# Mutations in an antibody Fv against a putative phage-related protein

Target, a putative phage-related protein from Erwinia billingiae: MVFNDLERYRTKKIVEQFVELHRPPVSIRSLVDITYAIAGQTVELIEIRPSLGNKYSFAKIVYVRTKDVWMVYRTDSRANWRPYDVARTLEAALRMIGTDARECFFG

Starting Fv, numbered sequentially along each chain: VH: DVQLVESGGGLVQPGGSRKLSCAASGFTFSRADMHWVRQAPEKGLEWVAYINHDGDKKYYADTVKGRFTISRDNPKNTLFLQMTSLRSEDTAMYYCARNRLTVARPEQAEEVWGAGTTVTVSS VL: DIQLTQSPASLAVSLGQRVTISCRASESVTNEYGSALQWYQQKPGQPPKLLIYAVDYLASGVPARFSGSGSGTDFSLNIHPVEEDDIAMYFCQQIKNGTITFGGGTKLEIK

Predicted starting complex, target first:
Amino acid sequence: MVFNDLERYRTKKIVEQFVELHRPPVSIRSLVDITYAIAGQTVELIEIRPSLGNKYSFAKIVYVRTKDVWMVYRTDSRANWRPYDVARTLEAALRMIGTDARECFFG
Amino acid sequence: DVQLVESGGGLVQPGGSRKLSCAASGFTFSRADMHWVRQAPEKGLEWVAYINHDGDKKYYADTVKGRFTISRDNPKNTLFLQMTSLRSEDTAMYYCARNRLTVARPEQAEEVWGAGTTVTVSS
Amino acid sequence: DIQLTQSPASLAVSLGQRVTISCRASESVTNEYGSALQWYQQKPGQPPKLLIYAVDYLASGVPARFSGSGSGTDFSLNIHPVEEDDIAMYFCQQIKNGTITFGGGTKLEIK
């Protein structure tokens, strides 16, 4: 299953607002920045290091249509995806990531 | 406390090999990019190698390409530098360094350097 | 690799004066995200300490009397006013396309 055009547009808007809120100052974006990708019903949050030419997905959010919930995943020390928590809305999933109460995403 | 401790230095003959270790503690090693930087006696700094947090990106200075290999063991919080075909110009203090610039707290970013370990290449 | 040329190689100034250290790159170190150009301080017997990253962003705990500027190939570190604690070597460092280099260093002394 994938997002329809309206769902994708809404998802993109919400995620872009989160990314813009959490981006580092313009002056250091050559060293570190964040971006996102949307594929199917999945949002990935991605840290990039432009001057080193690498990127790292640090959070994944999957919409589960049958249960109408958003599953939040973190990476472990071997870069495998592990369940982190569940949220009822995309905004709540992103707020959970931004708060980073367990120091799993930005730490 | 955040700490980096280098070991494995010493005297080695030209053409020899040596493996340096850097033991990390006090931070999440598996999320940190790491560097080796060297400094010959009474000389400036020379970057040697870089490895990203999960080890899938590695870069080397032209002076060491093909002879040195950077690696990491994230479960053991250890960074390595395997040196082969050593030359007299490789004589230096070798530092490991962590760059902790993150998107969430860039104003709290700190580089952490070890105290270094000396490699002397002498016949 | 990109060559970084610092000038002067050494200088001595009076306390309270302004110091400007130049770093010139052999090619532009600017990309669409900006310039990944850092400044380091190294006191005798100590490892280097990061002062400024990305041209003008002060590292944690670095006093405001340090500042950086520049773009393209030409960059500067400013110290004003110079204090006795500033006696050290200063190095610029760049990162572009996985290439990392340091400048040759500038020794700062107090008259």
């Amino acid at each position: 299953m994938v997002f329809n055009d309206l769902e994708r547009y809404r998802t993109k808007k919400i995620v872009e607002q989160f990314v813009e809120l959490h981006r580092p100052p313009v002056s250091i974006r050559s060293l570190v920045d964040i971006t996102y990708a949307i594929a199917g019903q999945t949002v990935e949050l991605i840290e990039i290091r432009p001057s080193l030419g690498n990127k790292y997905s640090f959070a994944k959010i999957v919409y589960v249509r049958t249960k109408d919930v958003w599953m939040v995943y973190r990476t472990d020390s071997r870069a495998n995806w592990r369940p982190y928590d569940v949220a009822r809305t995309l905004e709540a999933a992103l707020r959970m990531i931004g708060t980073d109460a367990r120091e799993c995403f930005f730490g | 406390d955040v700490q980096l401790v280098e070991s494995g230095g010493g005297l080695v003959q030209p053409g020899g090999s040596r493996k340096l270790s850097c033991a990390a503690s006090g931070f999440t090693f598996s999320r940190a990019d790491m560097h080796w930087v060297r400094q010959a006696p009474e000389k400036g700094l020379e970057w040697v190698a870089y490895i990203n947090h999960d080890g899938d990106k590695k870069y080397y200075a032209d002076t060491v390409k093909g002879r040195f290999t950077i690696s990491r063991d994230n479960p053991k919080n250890t960074l390595f530098l395997q040196m082969t075909s050593l030359r007299s110009e490789d004589t230096a203090m070798y530092y490991c360094a962590r760059n902790r610039l993150t998107v969430a707290r860039p104003e709290q970013a700190e580089e952490v350097w070890g105290a270094g370990t000396t490699v002397t290449v002498s016949s | 690799d990109i060559q970084l040329t610092q000038s002067p190689a050494s200088l001595a100034v009076s306390l309270g004066q302004r110091v400007t250290i130049s770093c010139r790159a052999s090619e532009s170190v600017t990309n669409e995200y900006g310039s990944a150009l850092q400044w380091y301080q190294q006191k005798p017997g100590q490892p280097p300490k990061l002062l400024i990253y990305a041209v003008d962003y002060l590292a944690s705990g670095v006093p405001a009397r340090f500042s950086g500027s520049g773009s393209g190939t030409d960059f500067s570190l400013n110290i004003h006013p110079v204090e006795e604690d500033d006696i050290a070597m200063y190095f610029c460092q760049q990162i572009k396309n996985g290439t990392i280099t340091f400048g040759g260093g500038t020794k700062l002394e107090i008259k």

All structures and outcomes described here were computed, and none was measured experimentally.

## Step 1: VH Y50R

VH Tyr50, in CDR-H2, packed against target Leu52 and hydrogen-bonded to Asn54. Arginine left the prediction essentially unchanged and was not kept. It preserved both contacts and bonded to the Leu52 backbone, but VH Tyr59 lost Leu52 and VH Asp33 lost its salt bridge to target Arg49, perhaps cancelling any benefit.

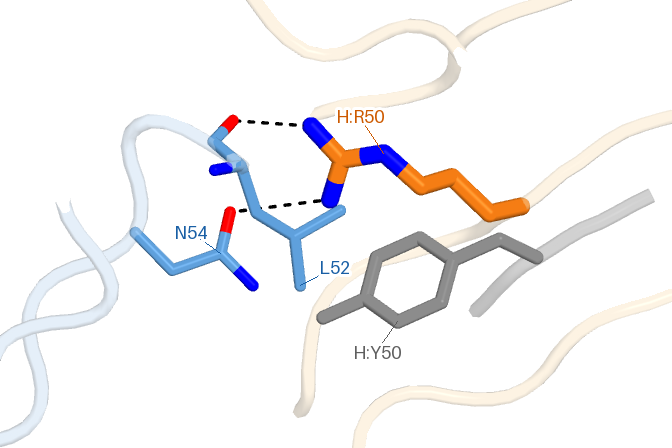
VH Y50R beside target Leu52 and Asn54, with the old side chain gray, the new one orange and target residues blue. These views use one predicted model apiece and draw its polar contacts as dashes; the discussion ignores those that don't recur across predictions.

## Step 2: VH L101A/T102Y and VL G98S

In CDR-H3, Leu101 packed against target Leu31 and Val32, while Thr102 grazed Val32 and Phe106. VL Gly98 shared a backbone hydrogen bond with target Ser51. The mutations brought a predicted loss and were dropped. VH Ala101 retained only its backbone bond to target Arg49, VH Tyr102 made glancing contacts, and VL Ser98 kept its bond while other VL backbone bonds disappeared. Lost hydrophobic packing was one plausible cause.

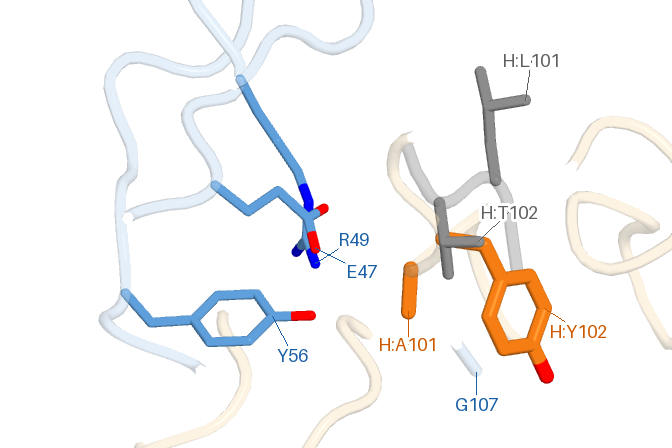
VH L101A/T102Y near target Glu47, Arg49, Tyr56 and Gly107, with the old binder laid onto the new pose.

## Step 3: VH Y50R/T102R and VL S35N

VH Tyr50 contacted target Leu52 and Asn54, VH Thr102 skimmed Val32 and Phe106, and the VL Ser35 backbone bonded to Ser30. A predicted gain made this combination the working design. VH Arg50 engaged target Leu52, but the other new residues scarcely met the target, leaving the gain unexplained. Since Y50R alone was neutral, its companions probably contributed.

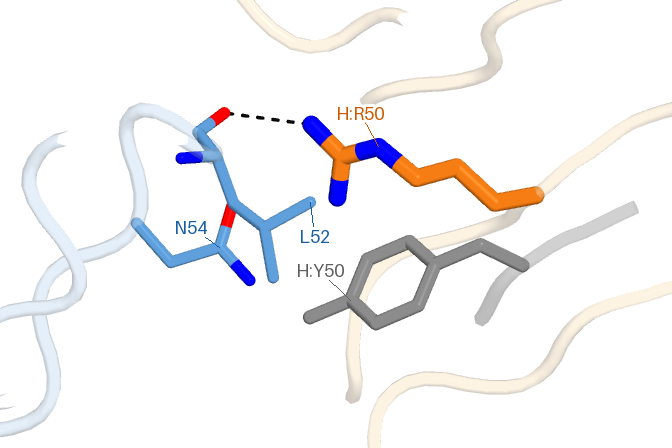
VH Y50R beside target Leu52 and Asn54.

## Step 4: VL D56S

VL Asp56, in CDR-L2, only brushed target Ser27. Serine made no appreciable predicted difference and was not retained. It formed no stable contact, suggesting a peripheral position.

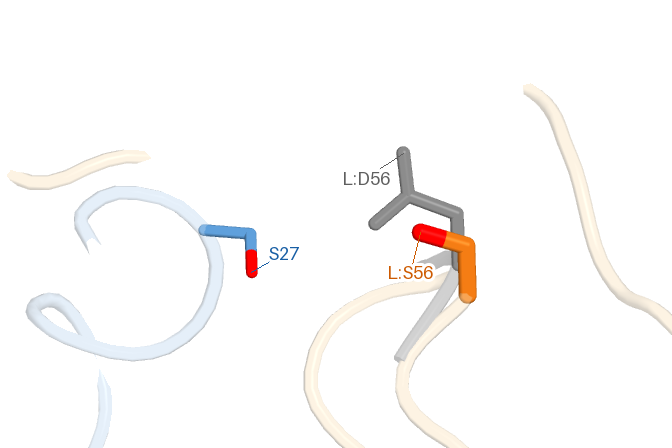
VL D56S near target Ser27.

## Step 5: VH R50K and VL A36F

VH Arg50 packed against target Leu52 and bonded to its backbone, while VL Ala36 lay against Leu31. The pair was discarded after a large predicted loss. No reliable pose emerged, so crowding by phenylalanine and poorer hydrogen bonding by lysine remained conjectures.

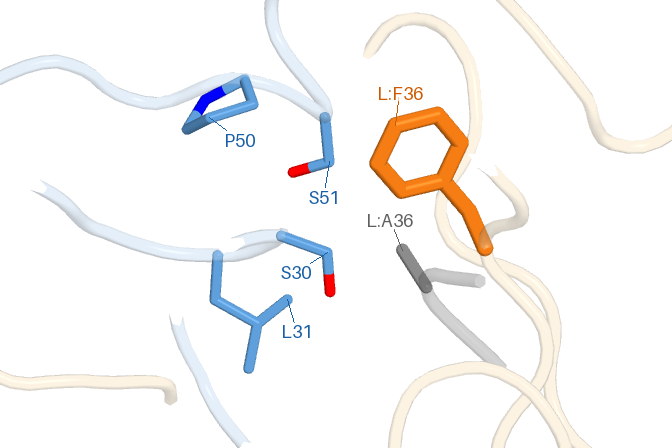
VL A36F with target Ser30, Leu31, Pro50 and Ser51.

## Step 6: VH P106Y

VH Pro106, in CDR-H3, rested on target Ile28. Tyrosine produced a predicted gain and joined the working design. It covered target Pro24, Pro25 and Ile28, while VH Val103 gained packing on Pro24 and a backbone bond to Glu47. Aromatic rings stack well on prolines, which probably helped seat the loop.

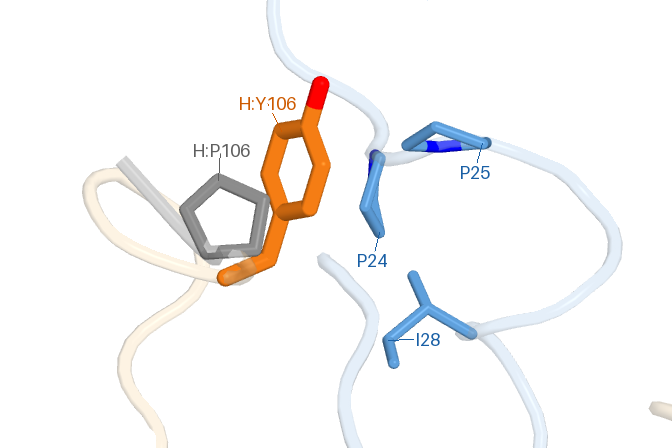
VH P106Y with target Pro24, Pro25 and Ile28.

## Step 7: VL Y57I

VL Tyr57 hydrogen-bonded to target Ser27 and packed against Ile28. Isoleucine gave a predicted loss, so tyrosine stayed. The Ile28 contact survived, but the hydrogen bond went, as did the new VH Val103 contacts. The longer aromatic side chain may have helped position the target helix.

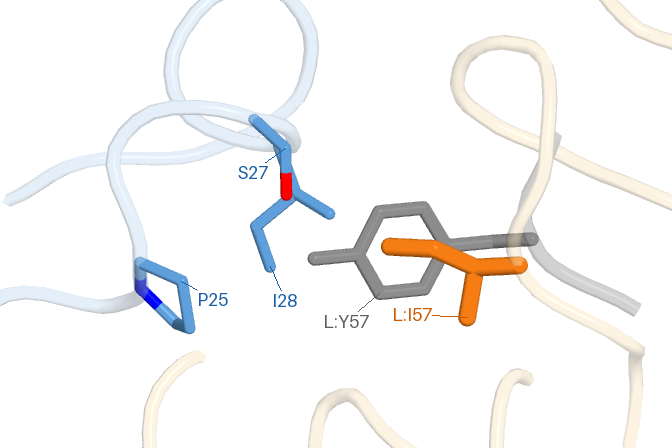
VL Y57I with target Pro25, Ser27 and Ile28.

## Step 8: VL Y33L/A54G/Y57H

VL Tyr33 packed against target Arg29, Ser30, Ile48 and Pro50, VL Ala54 against Ile28 and Leu31, and VL Tyr57 contacted Ser27 and Ile28. The result was a predicted loss, and none was kept. VL Leu33 lost target Ile48, VL Gly54 made only faint contact, and VL His57 preserved both interactions. Thinner packing along the helix may have been responsible.

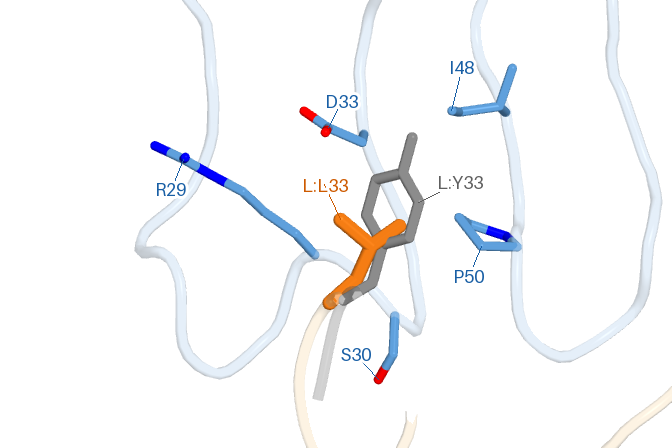
VL Y33L with target Arg29, Ser30, Asp33, Ile48 and Pro50.

## Step 9: VH Y106N

VH Tyr106 lay across target Pro24, Pro25 and Ile28. Asparagine caused a large predicted loss and was rejected. It made no lasting contact, and VH Arg31 switched hydrogen-bond partners. Alongside step 6, this suggested that the patch favored a broad, largely nonpolar side chain.

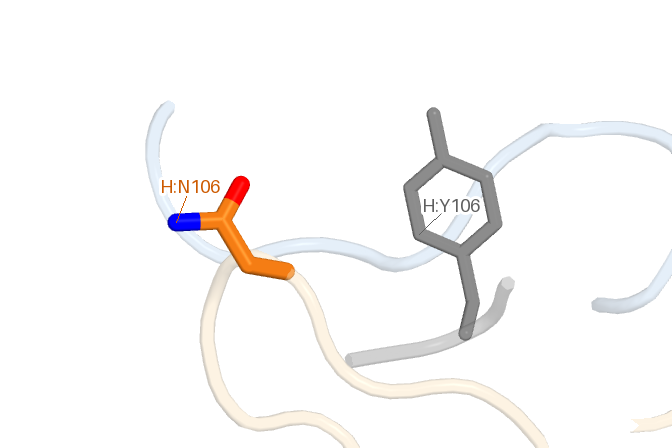
VH Y106N, with the old binder laid onto the new pose and no target residue close enough to draw.

## Step 10: VH D33R/R100T/L101F

VH Asp33 bonded to target Asn54, VH Arg100 to the Gly107 backbone, and VH Leu101 packed against Ile28, Leu31 and Val32. A large predicted loss ruled out the set. VH Arg33 formed a salt bridge with target Glu47 but sat against the positive Arg49. VH Thr100 lost contact, and VH Phe101 no longer reached target Ile28. Repulsion and lost contacts could both have contributed.

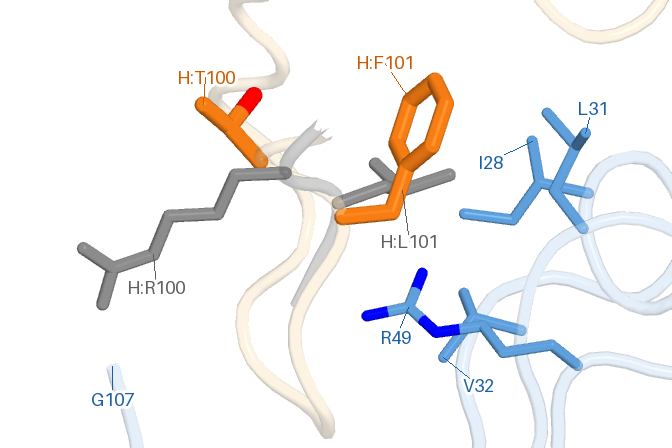
VH R100T/L101F with target Ile28, Leu31, Val32, Arg49 and Gly107.

## Step 11: VH R31S

VH Arg31, in CDR-H1, hydrogen-bonded to target Tyr56, Thr75 and Asp76. The prediction held level with serine, and arginine remained. Serine made no persistent contact, so these bonds apparently added little, perhaps because water could replace them.

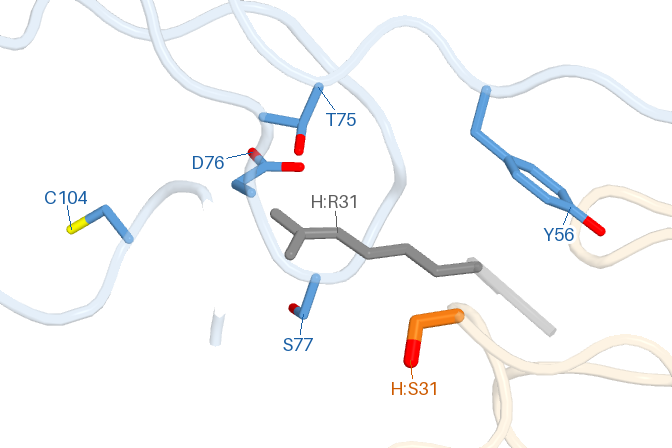
VH R31S with target Tyr56, Thr75, Asp76, Ser77 and Cys104.

## Step 12: VL A36P/N97D

VL Ala36 touched target Leu31, and VL Asn97 shared a backbone bond with Ser51. These mutations led to a large predicted loss and were abandoned. VL Pro36 packed on target Ser30 and Ser51 instead, and VL Asp97 lost the bond. Proline may have distorted CDR-L1, although its effect was not isolated.

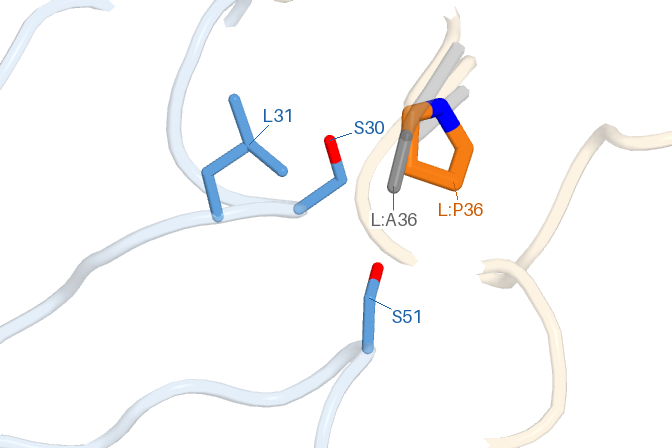
VL A36P with target Ser30, Leu31 and Ser51.

## Step 13: VL Y53F/I95F

Framework residue VL Tyr53 packed against target Ile28 and Leu31, and VL Ile95, in CDR-L3, against Ser51 and Leu52. The working design stayed as it was, since the predicted loss was large. VL Phe53 lost target Ile28, while VL Phe95 exchanged Ser51 for Leu31. Shape probably mattered here beyond hydrophobicity.

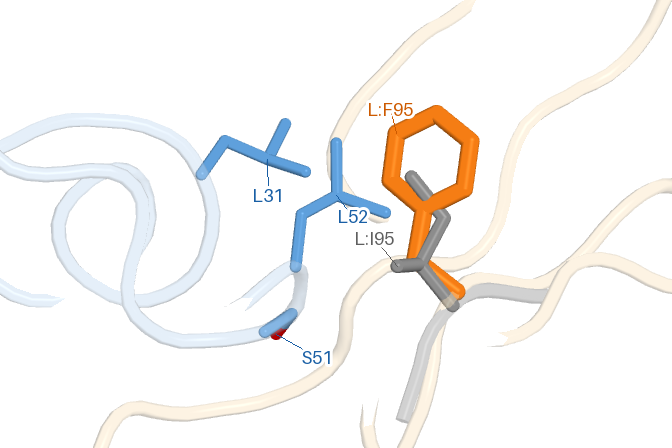
VL I95F with target Leu31, Ser51 and Leu52.

## Step 14: VH D33E and VL K96V

VH Asp33 bonded to target Asn54, and VL Lys96 grazed Ser51. Together the mutations yielded a predicted gain and were carried forward. Both new residues repeated the old contacts, and some interactions elsewhere vanished, including the VL Tyr33 backbone bond to target Ser30. The contacts did not explain the gain.

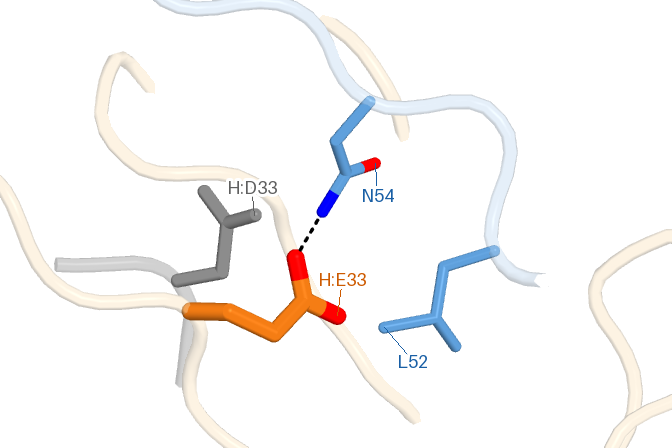
VH D33E with target Leu52 and Asn54.

## Step 15: VL Y33N/G34A

In CDR-L1, Tyr33 packed against target Arg29, Ser30 and Pro50, and Gly34 brushed Ser30. With neither predicted gain nor loss, the pair was left out. VL Asn33 bonded to target Ser51, VL Ala34 lost contact, and the VL Glu32 backbone bonded to Ser30. Polar contacts may have compensated for the missing ring.

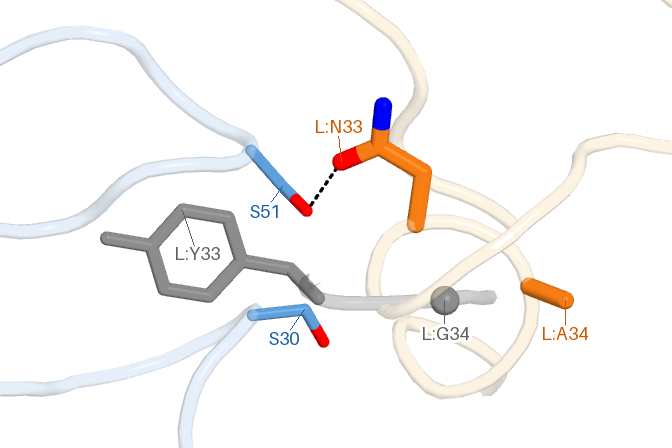
VL Y33N/G34A near target Ser30 and Ser51, with the old binder laid onto the new pose.

## Step 16: VH M34E and VL N31E/Y33E

VH Met34 and VL Asn31 had no regular target contact, whereas VL Tyr33 lay on target Arg29, Ser30 and Pro50. The outcome was no clear predicted change, and the mutations were not adopted. Only VL Glu33 engaged the target, forming a salt bridge with Arg23 and backbone bonds with Arg29 and Ser30. Its closeness to target Asp33, and the loss of a salt bridge between VH Arg102 and target Glu47, may have offset these.

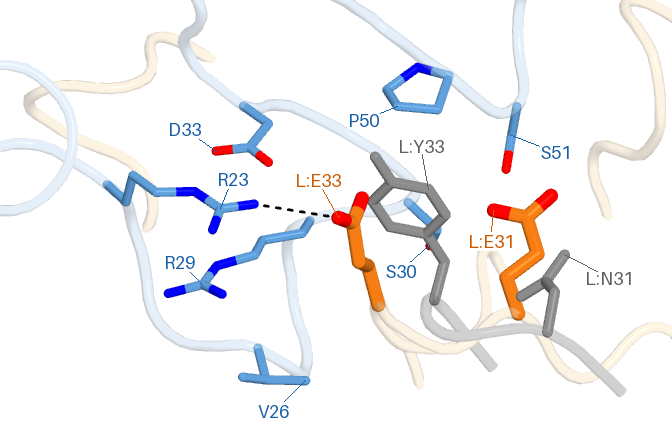
VL N31E/Y33E with target Arg23, Val26, Arg29, Ser30, Asp33, Pro50 and Ser51.

## The final design

The best design, from step 14, carried VH D33E/Y50R/T102R/P106Y and VL S35N/K96V. It showed a large predicted gain over the start, with moderate confidence in the modelled interface.

Final Fv: VH: DVQLVESGGGLVQPGGSRKLSCAASGFTFSRAEMHWVRQAPEKGLEWVARINHDGDKKYYADTVKGRFTISRDNPKNTLFLQMTSLRSEDTAMYYCARNRLRVARYEQAEEVWGAGTTVTVSS VL: DIQLTQSPASLAVSLGQRVTISCRASESVTNEYGNALQWYQQKPGQPPKLLIYAVDYLASGVPARFSGSGSGTDFSLNIHPVEEDDIAMYFCQQIVNGTITFGGGTKLEIK

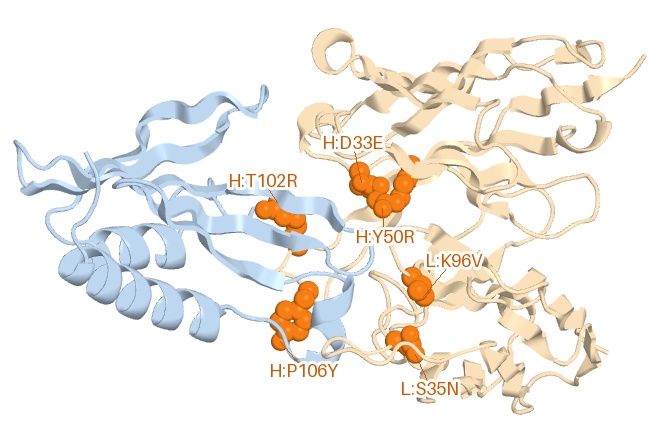
The final complex, with the target pale blue, the binder pale orange and side chains that differ from the start as orange spheres.

## What the target wants from a binder

The predictions favored close packing on the target surface from Pro24 to Val32. The clearest evidence supported tyrosine at VH 106, over target Pro24, Pro25 and Ile28, and at VL 57, beside Ile28. Combined mutations gave weaker support for keeping VH Leu101, VL Tyr53 and the small VL Ala36 and Ala54 around target Leu31, and VL Ile95 against Leu52.

In the best model, VH Glu33 and Arg50 bonded to target Asn54, VH Arg102 paired with Glu47, and VH Val103 packed between Pro24, Ile34 and Phe106, though none was shown to help individually. VH 31, VL 33 and VL 56 tolerated substitution.

The predictions disfavored asparagine at VH 106 and isoleucine at VL 57. Less certainly, they argued against phenylalanine or proline at VL 36, resizing VH Leu101 or VL Ile95, and arginine at VH 33 beside target Arg49.